Side-chain choices for an antibody against a SnoaL-like polyketide cyclase

A protein surface that mixes positive and negative charges poses an awkward chemical problem. Charged groups are comfortable in water, and a binder that covers them has to compensate for the water it displaces. The site considered here, on a bacterial SnoaL-like polyketide cyclase, was such a surface: a stretch of helix and its neighbouring loops, with acidic, basic and nonpolar residues close together.

The target sequence was: MTNKELIKSFFYEGYGNKNYNFVLEHVAKDYVDHSPAGARSNEDAVGILKCVSNMFEGMNVEIMDIFEENGMVATRVKYDAIHAGECMGIQATGRHITFEALENFKIENGKIVESWGYWPNKEIEQLLQL

The starting binder was an antibody Fv, with these heavy-chain and light-chain variable domains: VH: QVQLQESGPGLVKPSETLSLTCTVSGFSPGFLFYHWVRQAPGKGLEWLGVIFQDGDALYNTPFTSRLTISVDTSKNQFSLKLSSVTAADTAVYYCARREVGEELHWGQGTLVTVSS VL: EIVLTQSPDFQSVTPKEKVTITCRASQSVRKMLHWYQQKPDQSPKLLIKHATTLESGIPSRFSGSGSGTDFTLTINSLEAEDAATYYCQQQYEYPYTFGQGTKLEIK

This is the structural model for those sequences.
């Protein structure tokens, strides 16, 4: 599996299919997430994905851009979902929302070891308040 | 600051079910992992299991047939049930919780004695 | 499961001396190892997180080192209040495991 194939599979399996065993197998046990979510293990990564699944139902993930150099995979990802649980202090609205995020992944020995992910939180908050 | 407090009967008869509740105070916005650990008198610490905030649980191998951990996030509570207890289950039982990216925060512990 | 073996099991020590406690893991836990202090009738108190990071509020005489399989807790100038049992704990994978403990007493 190439590094790009691994990252595509991570998005489809982790977000789309809720396949947390895939995440545990392909994310390093001492994984470091540099995003505000702050995961420090593959089990933490599963916890974050479960949190996202509680906030957003029917999540569809589309990779818009994907590039690789020197074990680093950079992505631009489009998310589509229904706001079905509390998010940013806002109770479920039932609204369909769409947003894009940038995420970079460092891969070593076929495992994700570090990531930098930035969701457009202010824009998401505004969409939830409409 | 998060605070954890164990509650439940301090005495349980052999062959019956040990049942404890941990009440958590203090707010946390992150994903949570709820743990039980025990310590037999004069012995070391033994991890029993974890329940994730969404209800998924994992148990230490010796306890998989006897242990149930549950969580009620609406009450900020999680619980332990250990069936078919013997004198070997006499211990101080600790509840503990951690957030994503953090280490365990411990309750004060409660002694449970298994005796006729 | 990952077995943590501490050394020594027990040590009687003189105040102001340097104390070294070791923890060996049966397989690599990278830096996901923590050190706890436990006094009688108390819950474990976190001292060192991620092998080397001093927890807030813990005296600077405590330090940790190591990664992988070999870890050390050091108390550079022992004080009477440091009489306790010390445990290492790995947070690398389930089941979480603890060392068997090291009891320190004051001579």
């Amino acid at each position: 599996m190439t590094n790009k194939e691994l990252i595509k599979s991570f998005f489809y399996e982790g977000y789309g299919n809720k396949n947390y065993n895939f995440v545990l197998e392909h994310v390093a046990k001492d994984y470091v997430d540099h995003s505000p979510a702050g995961a420090r293990s593959n089990e933490d990564a599963v916890g974050i994905l479960k949190c996202v699944s509680n906030m957003f139902e029917g999540m569809n993930v589309e990779i818009m851009d994907i590039f690789e150099e020197n074990g680093m995979v950079a992505t631009r990802v489009k998310y589509d979902a229904i706001h079905a649980g509390e998010c940013m202090g806002i109770q479920a609205t039932g609204r369909h929302i769409t947003f894009e995020a940038l995420e970079n992944f460092k891969i070593e020995n076929g495992k994700i070891v570090e990531s930098w992910g930035y969701w457009p939180n202010k824009e998401i908050e505004q969409l939830l308040q409409l | 600051q998060v605070q954890l407090q164990e509650s439940g009967p301090g005495l349980v008869k052999p062959s019956e079910t040990l049942s404890l509740t941990c009440t958590v105070s203090g707010f946390s916005p992150g994903f949570l992992f709820y743990h039980w650990v025990r310590q037999a008198p004069g012995k070391g610490l033994e991890w029993l299991g974890v329940i994730f905030q969404d209800g998924d649980a994992l148990y230490n191998t010796p306890f998989t047939s006897r242990l149930t951990i549950s969580v009620d996030t609406s009450k900020n509570q999680f619980s332990l049930k250990l069936s078919s207890v013997t004198a070997a289950d006499t211990a101080v039982y600790y509840c503990a919780r951690r957030e994503v990216g953090e280490e365990l925060h411990w309750g004060q512990g409660t002694l449970v004695t298994v005796s006729s | 499961e990952i077995v943590l073996t501490q050394s020594p099991d027990f040590q009687s020590v003189t105040p102001k001396e340097k104390v070294t406690i070791t923890c060996r893991a049966s397989q690599s836990v990278r830096k996901m190892l923590h050190w706890y202090q436990q006094k009688p009738d108390q819950s474990p108190k976190l001292l060192i997180k991620h092998a080397t990071t001093l927890e807030s509020g813990i005296p600077s005489r405590f330090s940790g080192s190591g990664s992988g399989t070999d870890f050390t807790l050091t108390i550079n100038s022992l004080e009477a209040e440091d009489a306790a049992t010390y445990y290492c704990q790995q947070q690398y994978e389930y089941p979480y495991t603890f060392g068997q403990g090291t009891k320190l007493e004051i001579k």

Every structure and binding outcome described here was predicted by computation, and none was measured. Residues are numbered sequentially along each chain, without a standard antibody numbering scheme.

In the starting model, the heavy chain covered the target helix. Heavy-chain F31 lay against target G47, K50 and C51, while heavy-chain F52, D54 and D56 gathered around target K50. Heavy-chain R98 formed salt bridges with target E43 and D44, with heavy-chain V100 and G101 also meeting D44. The light chain reached target K29 and D30 in a loop, as well as E43 on the helix. A script chose the edits, and each variant was built on the running best and compared with it.

With light-chain M32->F, predicted affinity for the target was far lower than that of the running best, the starting design. The methionine, in CDR-L1, had rested against target D30, whereas the variant could not be placed reliably on the target. A rigid ring may have fitted poorly where a flexible chain could bend to follow the surface.

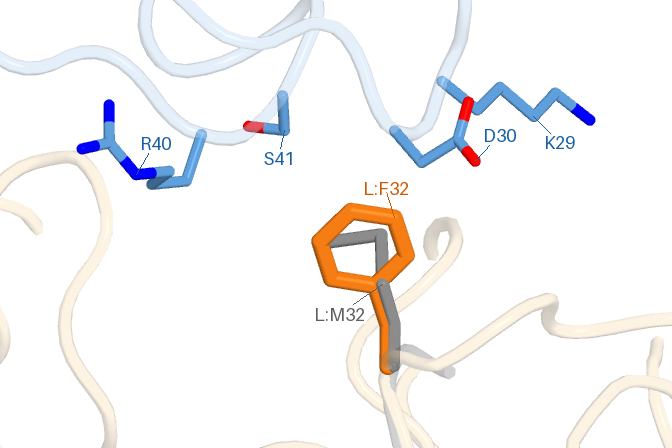
Light-chain M32->F is laid onto the earlier design's pose near target K29, D30, R40 and S41, with the old side chain gray, the new one orange and target residues blue. Only one of the repeated predictions is pictured each time, with dashes for its possible hydrogen bonds; some don't hold up in repeat predictions, and the text doesn't count them.

The heavy-chain F33->R variant was predicted to bind the target much worse. This CDR-H1 phenylalanine had only grazed target E43, D44 and G47. Arginine might seem a natural partner for those acids, but no dependable bound structure emerged, and such light original contacts did not explain so large a loss.

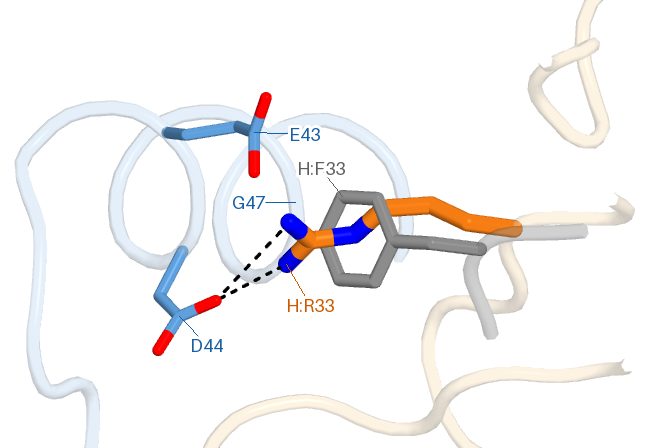
Heavy-chain F33->R is shown with target E43, D44 and G47.

For light-chain E93->Q, the computed verdict was detrimental. The glutamate, in CDR-L3, had lain against target K29 and formed a salt bridge with it. Glutamine has nearly the same shape without the charge, which suggested that the charge mattered, although the variant's own contacts were uncertain.

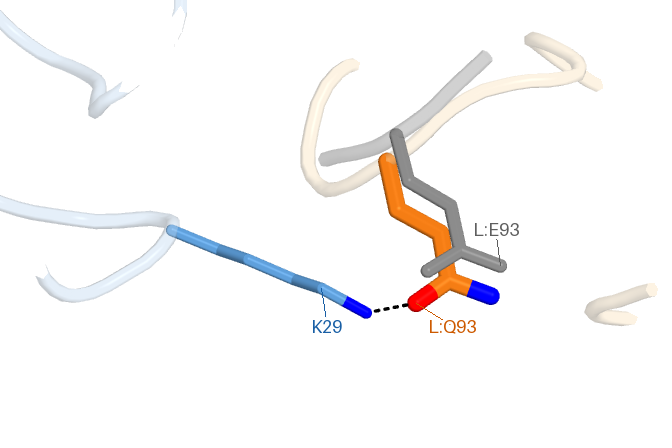
Light-chain E93->Q is shown beside target K29.

Light-chain M32->T rendered the binder less potent in the predictions. The methionine's contact with target D30 gave way to an unresolved binding arrangement. Threonine is short and branches close to the backbone, so it probably lacked the reach. Together with the phenylalanine result, this pointed to a preference for a long, pliable side chain.

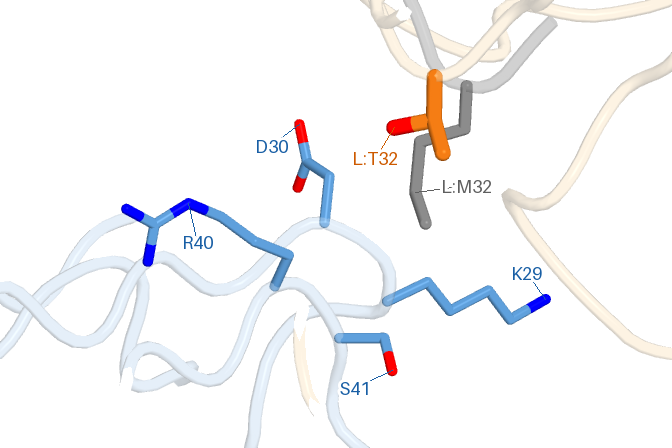
Light-chain M32->T is shown with target K29, D30, R40 and S41.

The heavy-chain D54->G variant underperformed the running best in modelled binding. The aspartate, in CDR-H2, had both touched target K50 and paired with its charge. The glycine variant had no trustworthy placement, but losing that pairing was a plausible cause, and glycine may also have loosened the loop.

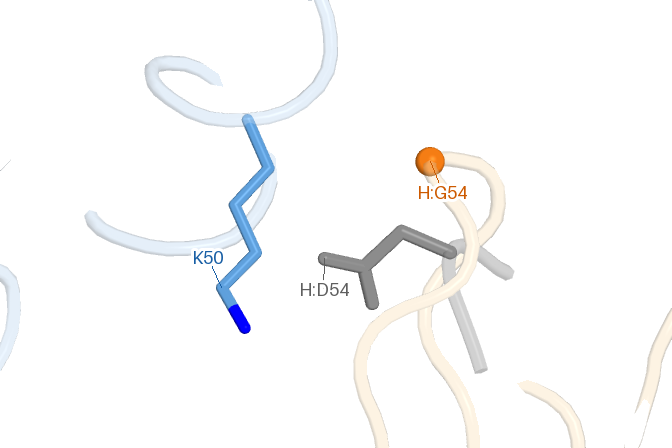
Heavy-chain D54->G is shown beside target K50.

With heavy-chain R98->K, expected affinity was lower than that of the running best. From CDR-H3, the arginine had bridged to target E43 and D44, while the lysine's partners could not be established. Since the charge was unchanged, geometry was the likely difference. Arginine's broad, flat tip can donate hydrogen bonds across a wider span than lysine's compact amine.

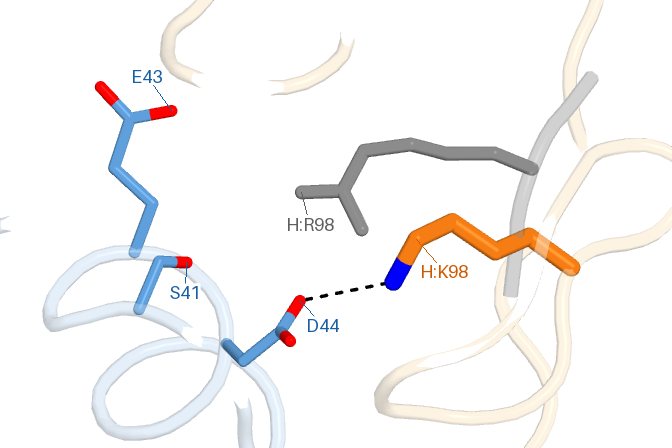
Heavy-chain R98->K is shown with target S41, E43 and D44.

The variant combining heavy-chain F33->Y and R98->L was predicted to bind far worse. The phenylalanine had brushed the target helix and the arginine had paired with target E43 and D44, but the new complex was too uncertain to read. Leucine cannot form salt bridges, making it the natural suspect, though the tyrosine's share could not be separated out.

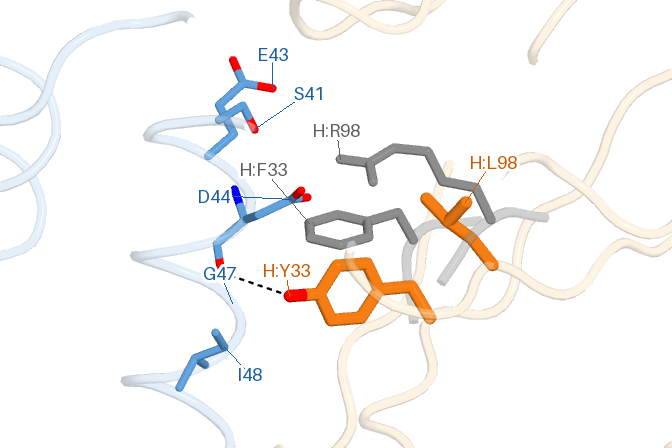
Heavy-chain F33->Y and R98->L are shown with target S41, E43, D44, G47 and I48.

Heavy-chain G101->D was judged detrimental to predicted binding. This CDR-H3 glycine had hydrogen-bonded to target D44 through its backbone, and the variant found no convincing position on the target. A side chain may have disturbed that close approach, with a negative charge near D44 possibly adding repulsion.

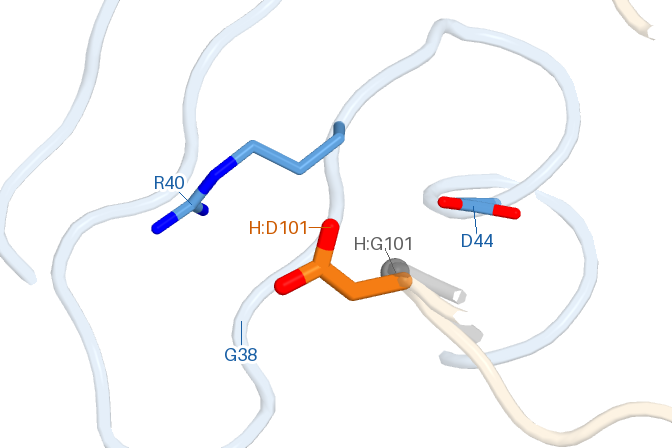
Heavy-chain G101->D is shown with target G38, R40 and D44.

Together, heavy-chain F31->Y and R98->W made the binder far less potent by prediction. The CDR-H1 phenylalanine had covered target G47, K50 and C51, and the arginine had engaged target E43 and D44. Neither replacement could be located with confidence. Adding a hydroxyl at a largely nonpolar contact could have hurt, as could putting a bulky, neutral ring beside the acids.

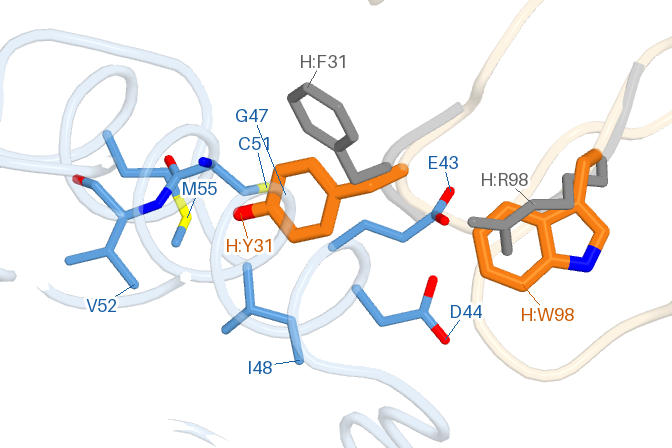
Heavy-chain F31->Y and R98->W are laid onto the earlier design's pose near target E43, D44, G47, I48, C51, V52 and M55.

The variant with heavy-chain D54->E and light-chain R30->E fell far short of the running best in computed binding. The original residues had formed salt bridges with target K50 and D30, respectively, and the variant yielded no reliable complex. One edit lengthened an acid, while the other reversed a CDR-L1 charge facing a target acid. Repulsion was a reasonable explanation, but neither edit was tested alone.

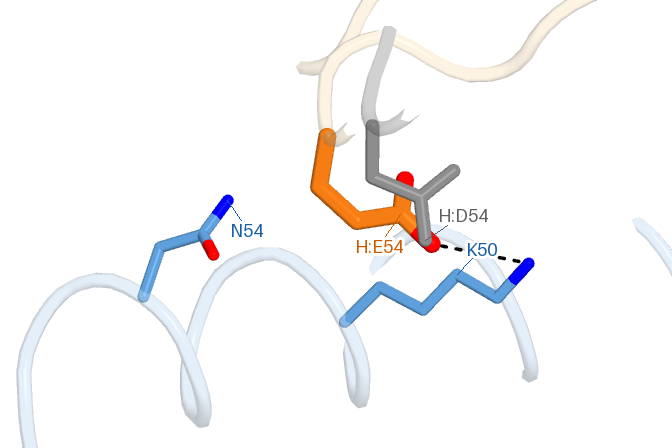
Heavy-chain D54->E is shown with target K50 and N54.

With light-chain Y94->H, predicted affinity was far higher, and this variant became the running best. The CDR-L3 tyrosine had pressed against target E43 and hydrogen-bonded to it. Histidine kept the hydrogen bond without the packing. Elsewhere, heavy-chain F52 gained contact with target E43, and light-chain M32 with target K29. The smaller ring may have satisfied the glutamate while letting the surrounding loops settle more closely.

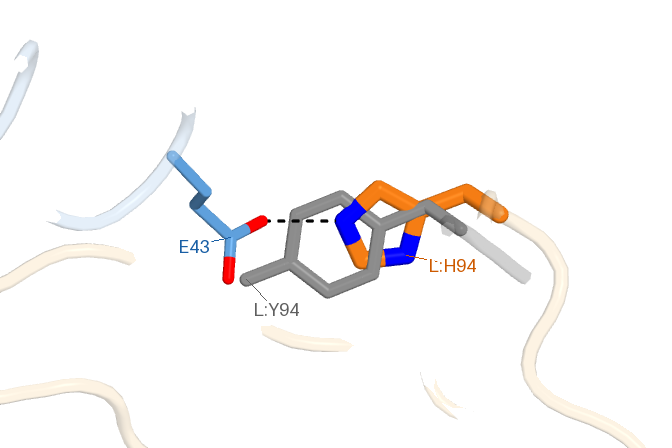
Light-chain Y94->H is shown beside target E43.

Adding heavy-chain F52->W and light-chain E93->D gave a variant predicted to bind better, and both edits were carried forward. In the running best, the CDR-H2 phenylalanine had leaned on target E43, whereas tryptophan spread across E43, V46 and K50. Its larger face plausibly suited the valine and the hydrocarbon stems of the charged residues. The light-chain aspartate preserved the salt bridge with target K29.

There were losses too, as target E43 gave up its packing with heavy-chain F33 and its salt bridge with heavy-chain R98. Because the edits arrived together, the net gain could not be assigned to either one.

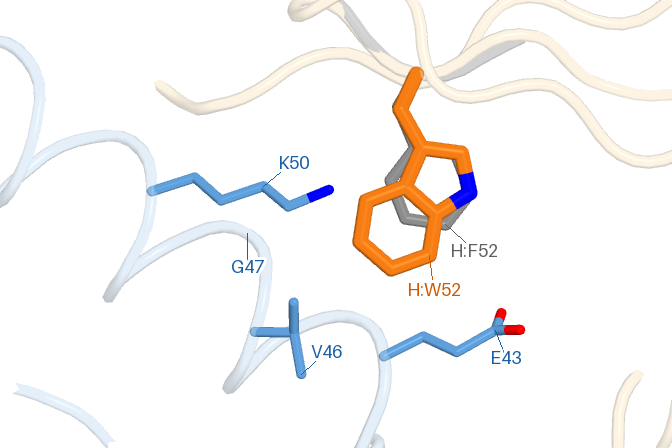
Heavy-chain F52->W is shown with target E43, V46, G47 and K50.

For light-chain M32->H, the computed verdict was strongly detrimental. Methionine had by now been touching both target K29 and D30. Histidine kept D30, lost K29 and added a hydrogen bond to the backbone of target R40. Heavy-chain F33 and R98 regained their contacts with target E43, and light-chain D93 settled against target K29, but light-chain Y96 lost a hydrogen bond to E43.

These exchanges did not readily explain the size of the drop. The result was consistent with a preference for methionine's flexible, nonpolar chain, and it showed that new contacts need not mean a better design.

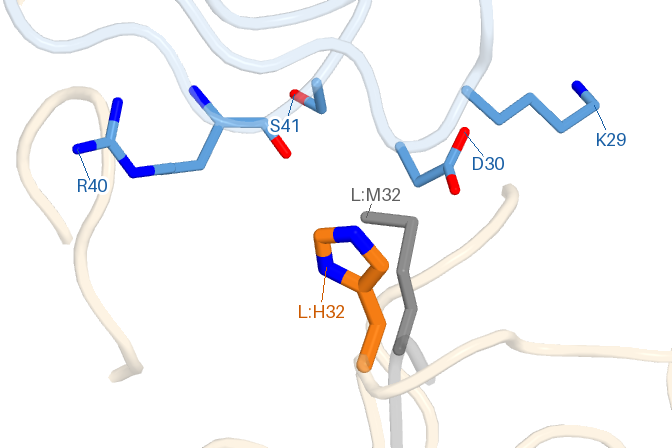
Light-chain M32->H is shown with target K29, D30, R40 and S41.

Heavy-chain R98->N left the binder with much lower predicted potency. In the running best, the arginine bridged only to target D44, and with asparagine the binding arrangement became uncertain. A short, neutral amide offers neither the reach nor the charge, so arginine appeared to matter even without its link to target E43.

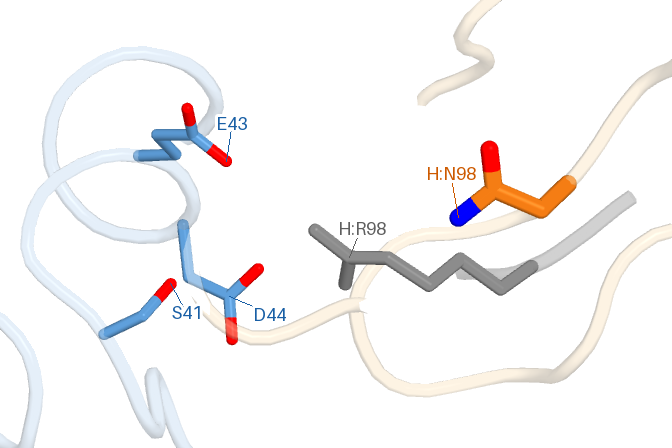
Heavy-chain R98->N is shown with target S41, E43 and D44.

The heavy-chain G101->T variant trailed the running best in modelled binding. Glycine's backbone hydrogen bond to target D44 disappeared, and threonine made only glancing contact with target P36, A37 and G38. With both a charged and a neutral replacement faring worse, the simplest inference was that this part of the loop worked best without a side chain.

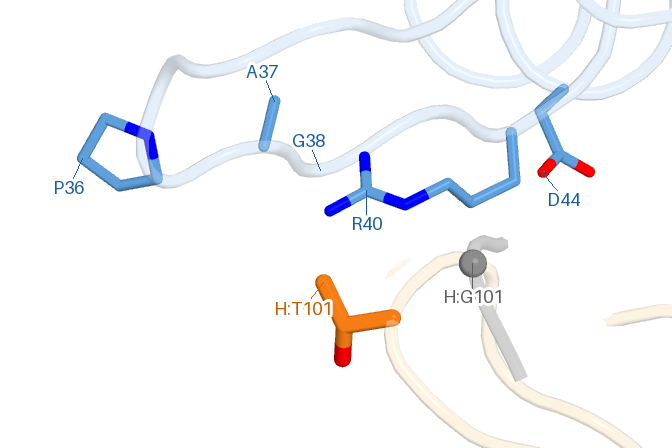
Heavy-chain G101->T is shown with target P36, A37, G38, R40 and D44.

With light-chain Y96->W, expected affinity was higher than that of the running best, and the edit was kept. The CDR-L3 tyrosine had hydrogen-bonded to target E43, yet tryptophan made no consistent contact with the target. Direct contacts therefore did not explain the gain. The larger ring might have supported neighbouring loops, but that remained a guess.

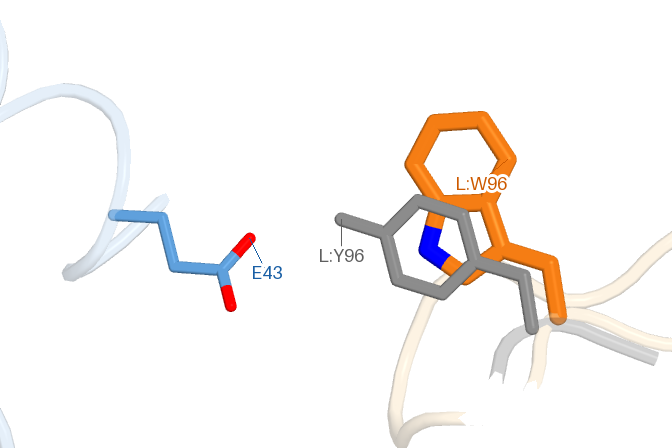
Light-chain Y96->W is shown beside target E43.

The light-chain Q91->R variant was predicted to bind about the same, so the running best stayed in place. The CDR-L3 glutamine had no persistent partner on the target, and arginine only skimmed target S41. The added charge apparently found little to pair with.

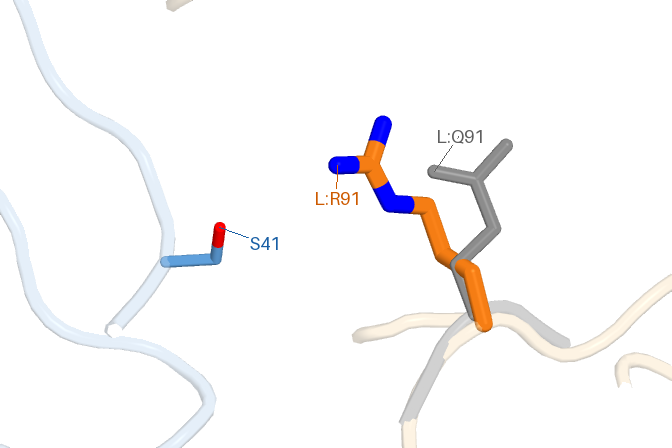
Light-chain Q91->R is shown beside target S41.

The best design overall carried heavy-chain F52->W with light-chain E93->D, Y94->H and Y96->W. It was predicted to bind far better than the start, and its interface was modelled with confidence.

Its sequences were: VH: QVQLQESGPGLVKPSETLSLTCTVSGFSPGFLFYHWVRQAPGKGLEWLGVIWQDGDALYNTPFTSRLTISVDTSKNQFSLKLSSVTAADTAVYYCARREVGEELHWGQGTLVTVSS VL: EIVLTQSPDFQSVTPKEKVTITCRASQSVRKMLHWYQQKPDQSPKLLIKHATTLESGIPSRFSGSGSGTDFTLTINSLEAEDAATYYCQQQYDHPWTFGQGTKLEIK

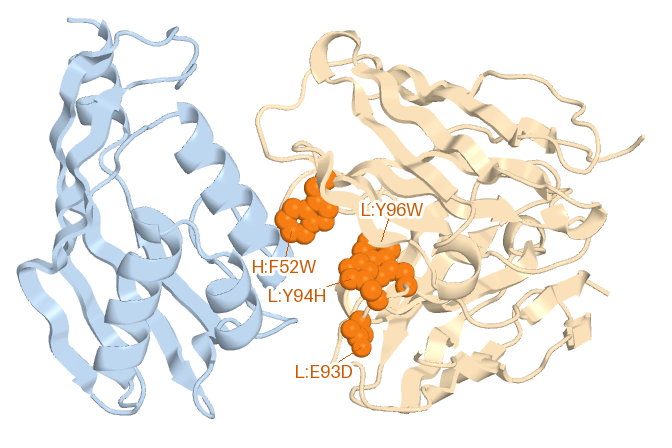
The whole final complex is shown with the target pale blue, the binder pale orange and the side chains that differ from the start as orange spheres.

Along the target helix, the predictions favored matched charges surrounded by close packing. Heavy-chain D54 and D56 supplied acids for target K50, while target D44 was met by the arginine at heavy-chain 98 and the backbone of the glycine at 101. Aromatic heavy-chain F31 and W52 covered the helix, and heavy-chain V100 fitted against target A39, D44 and I48, although the tryptophan was only tested as part of a pair. At target E43, the predictions strongly preferred histidine to tyrosine as the hydrogen-bonding partner at light-chain 94.

At the target loops, they favored an acid at light-chain 93 facing target K29, a positive light-chain R30 facing target D30, and a flexible methionine at light-chain 32 lying across both. Light-chain Y92 and H50 added packing against target K29 and R40, respectively. Tryptophan was preferred at light-chain 96 despite having no lasting target contact.

The changes to avoid, according to the predictions, were removing or reversing the matched charges, replacing heavy-chain R98 even with lysine, giving heavy-chain G101 a side chain, putting arginine at heavy-chain 33, and exchanging light-chain M32 for a ring or a short, branched residue. Across this site, the favored side chains combined a suitable charge or polarity with the reach and shape to fit their position.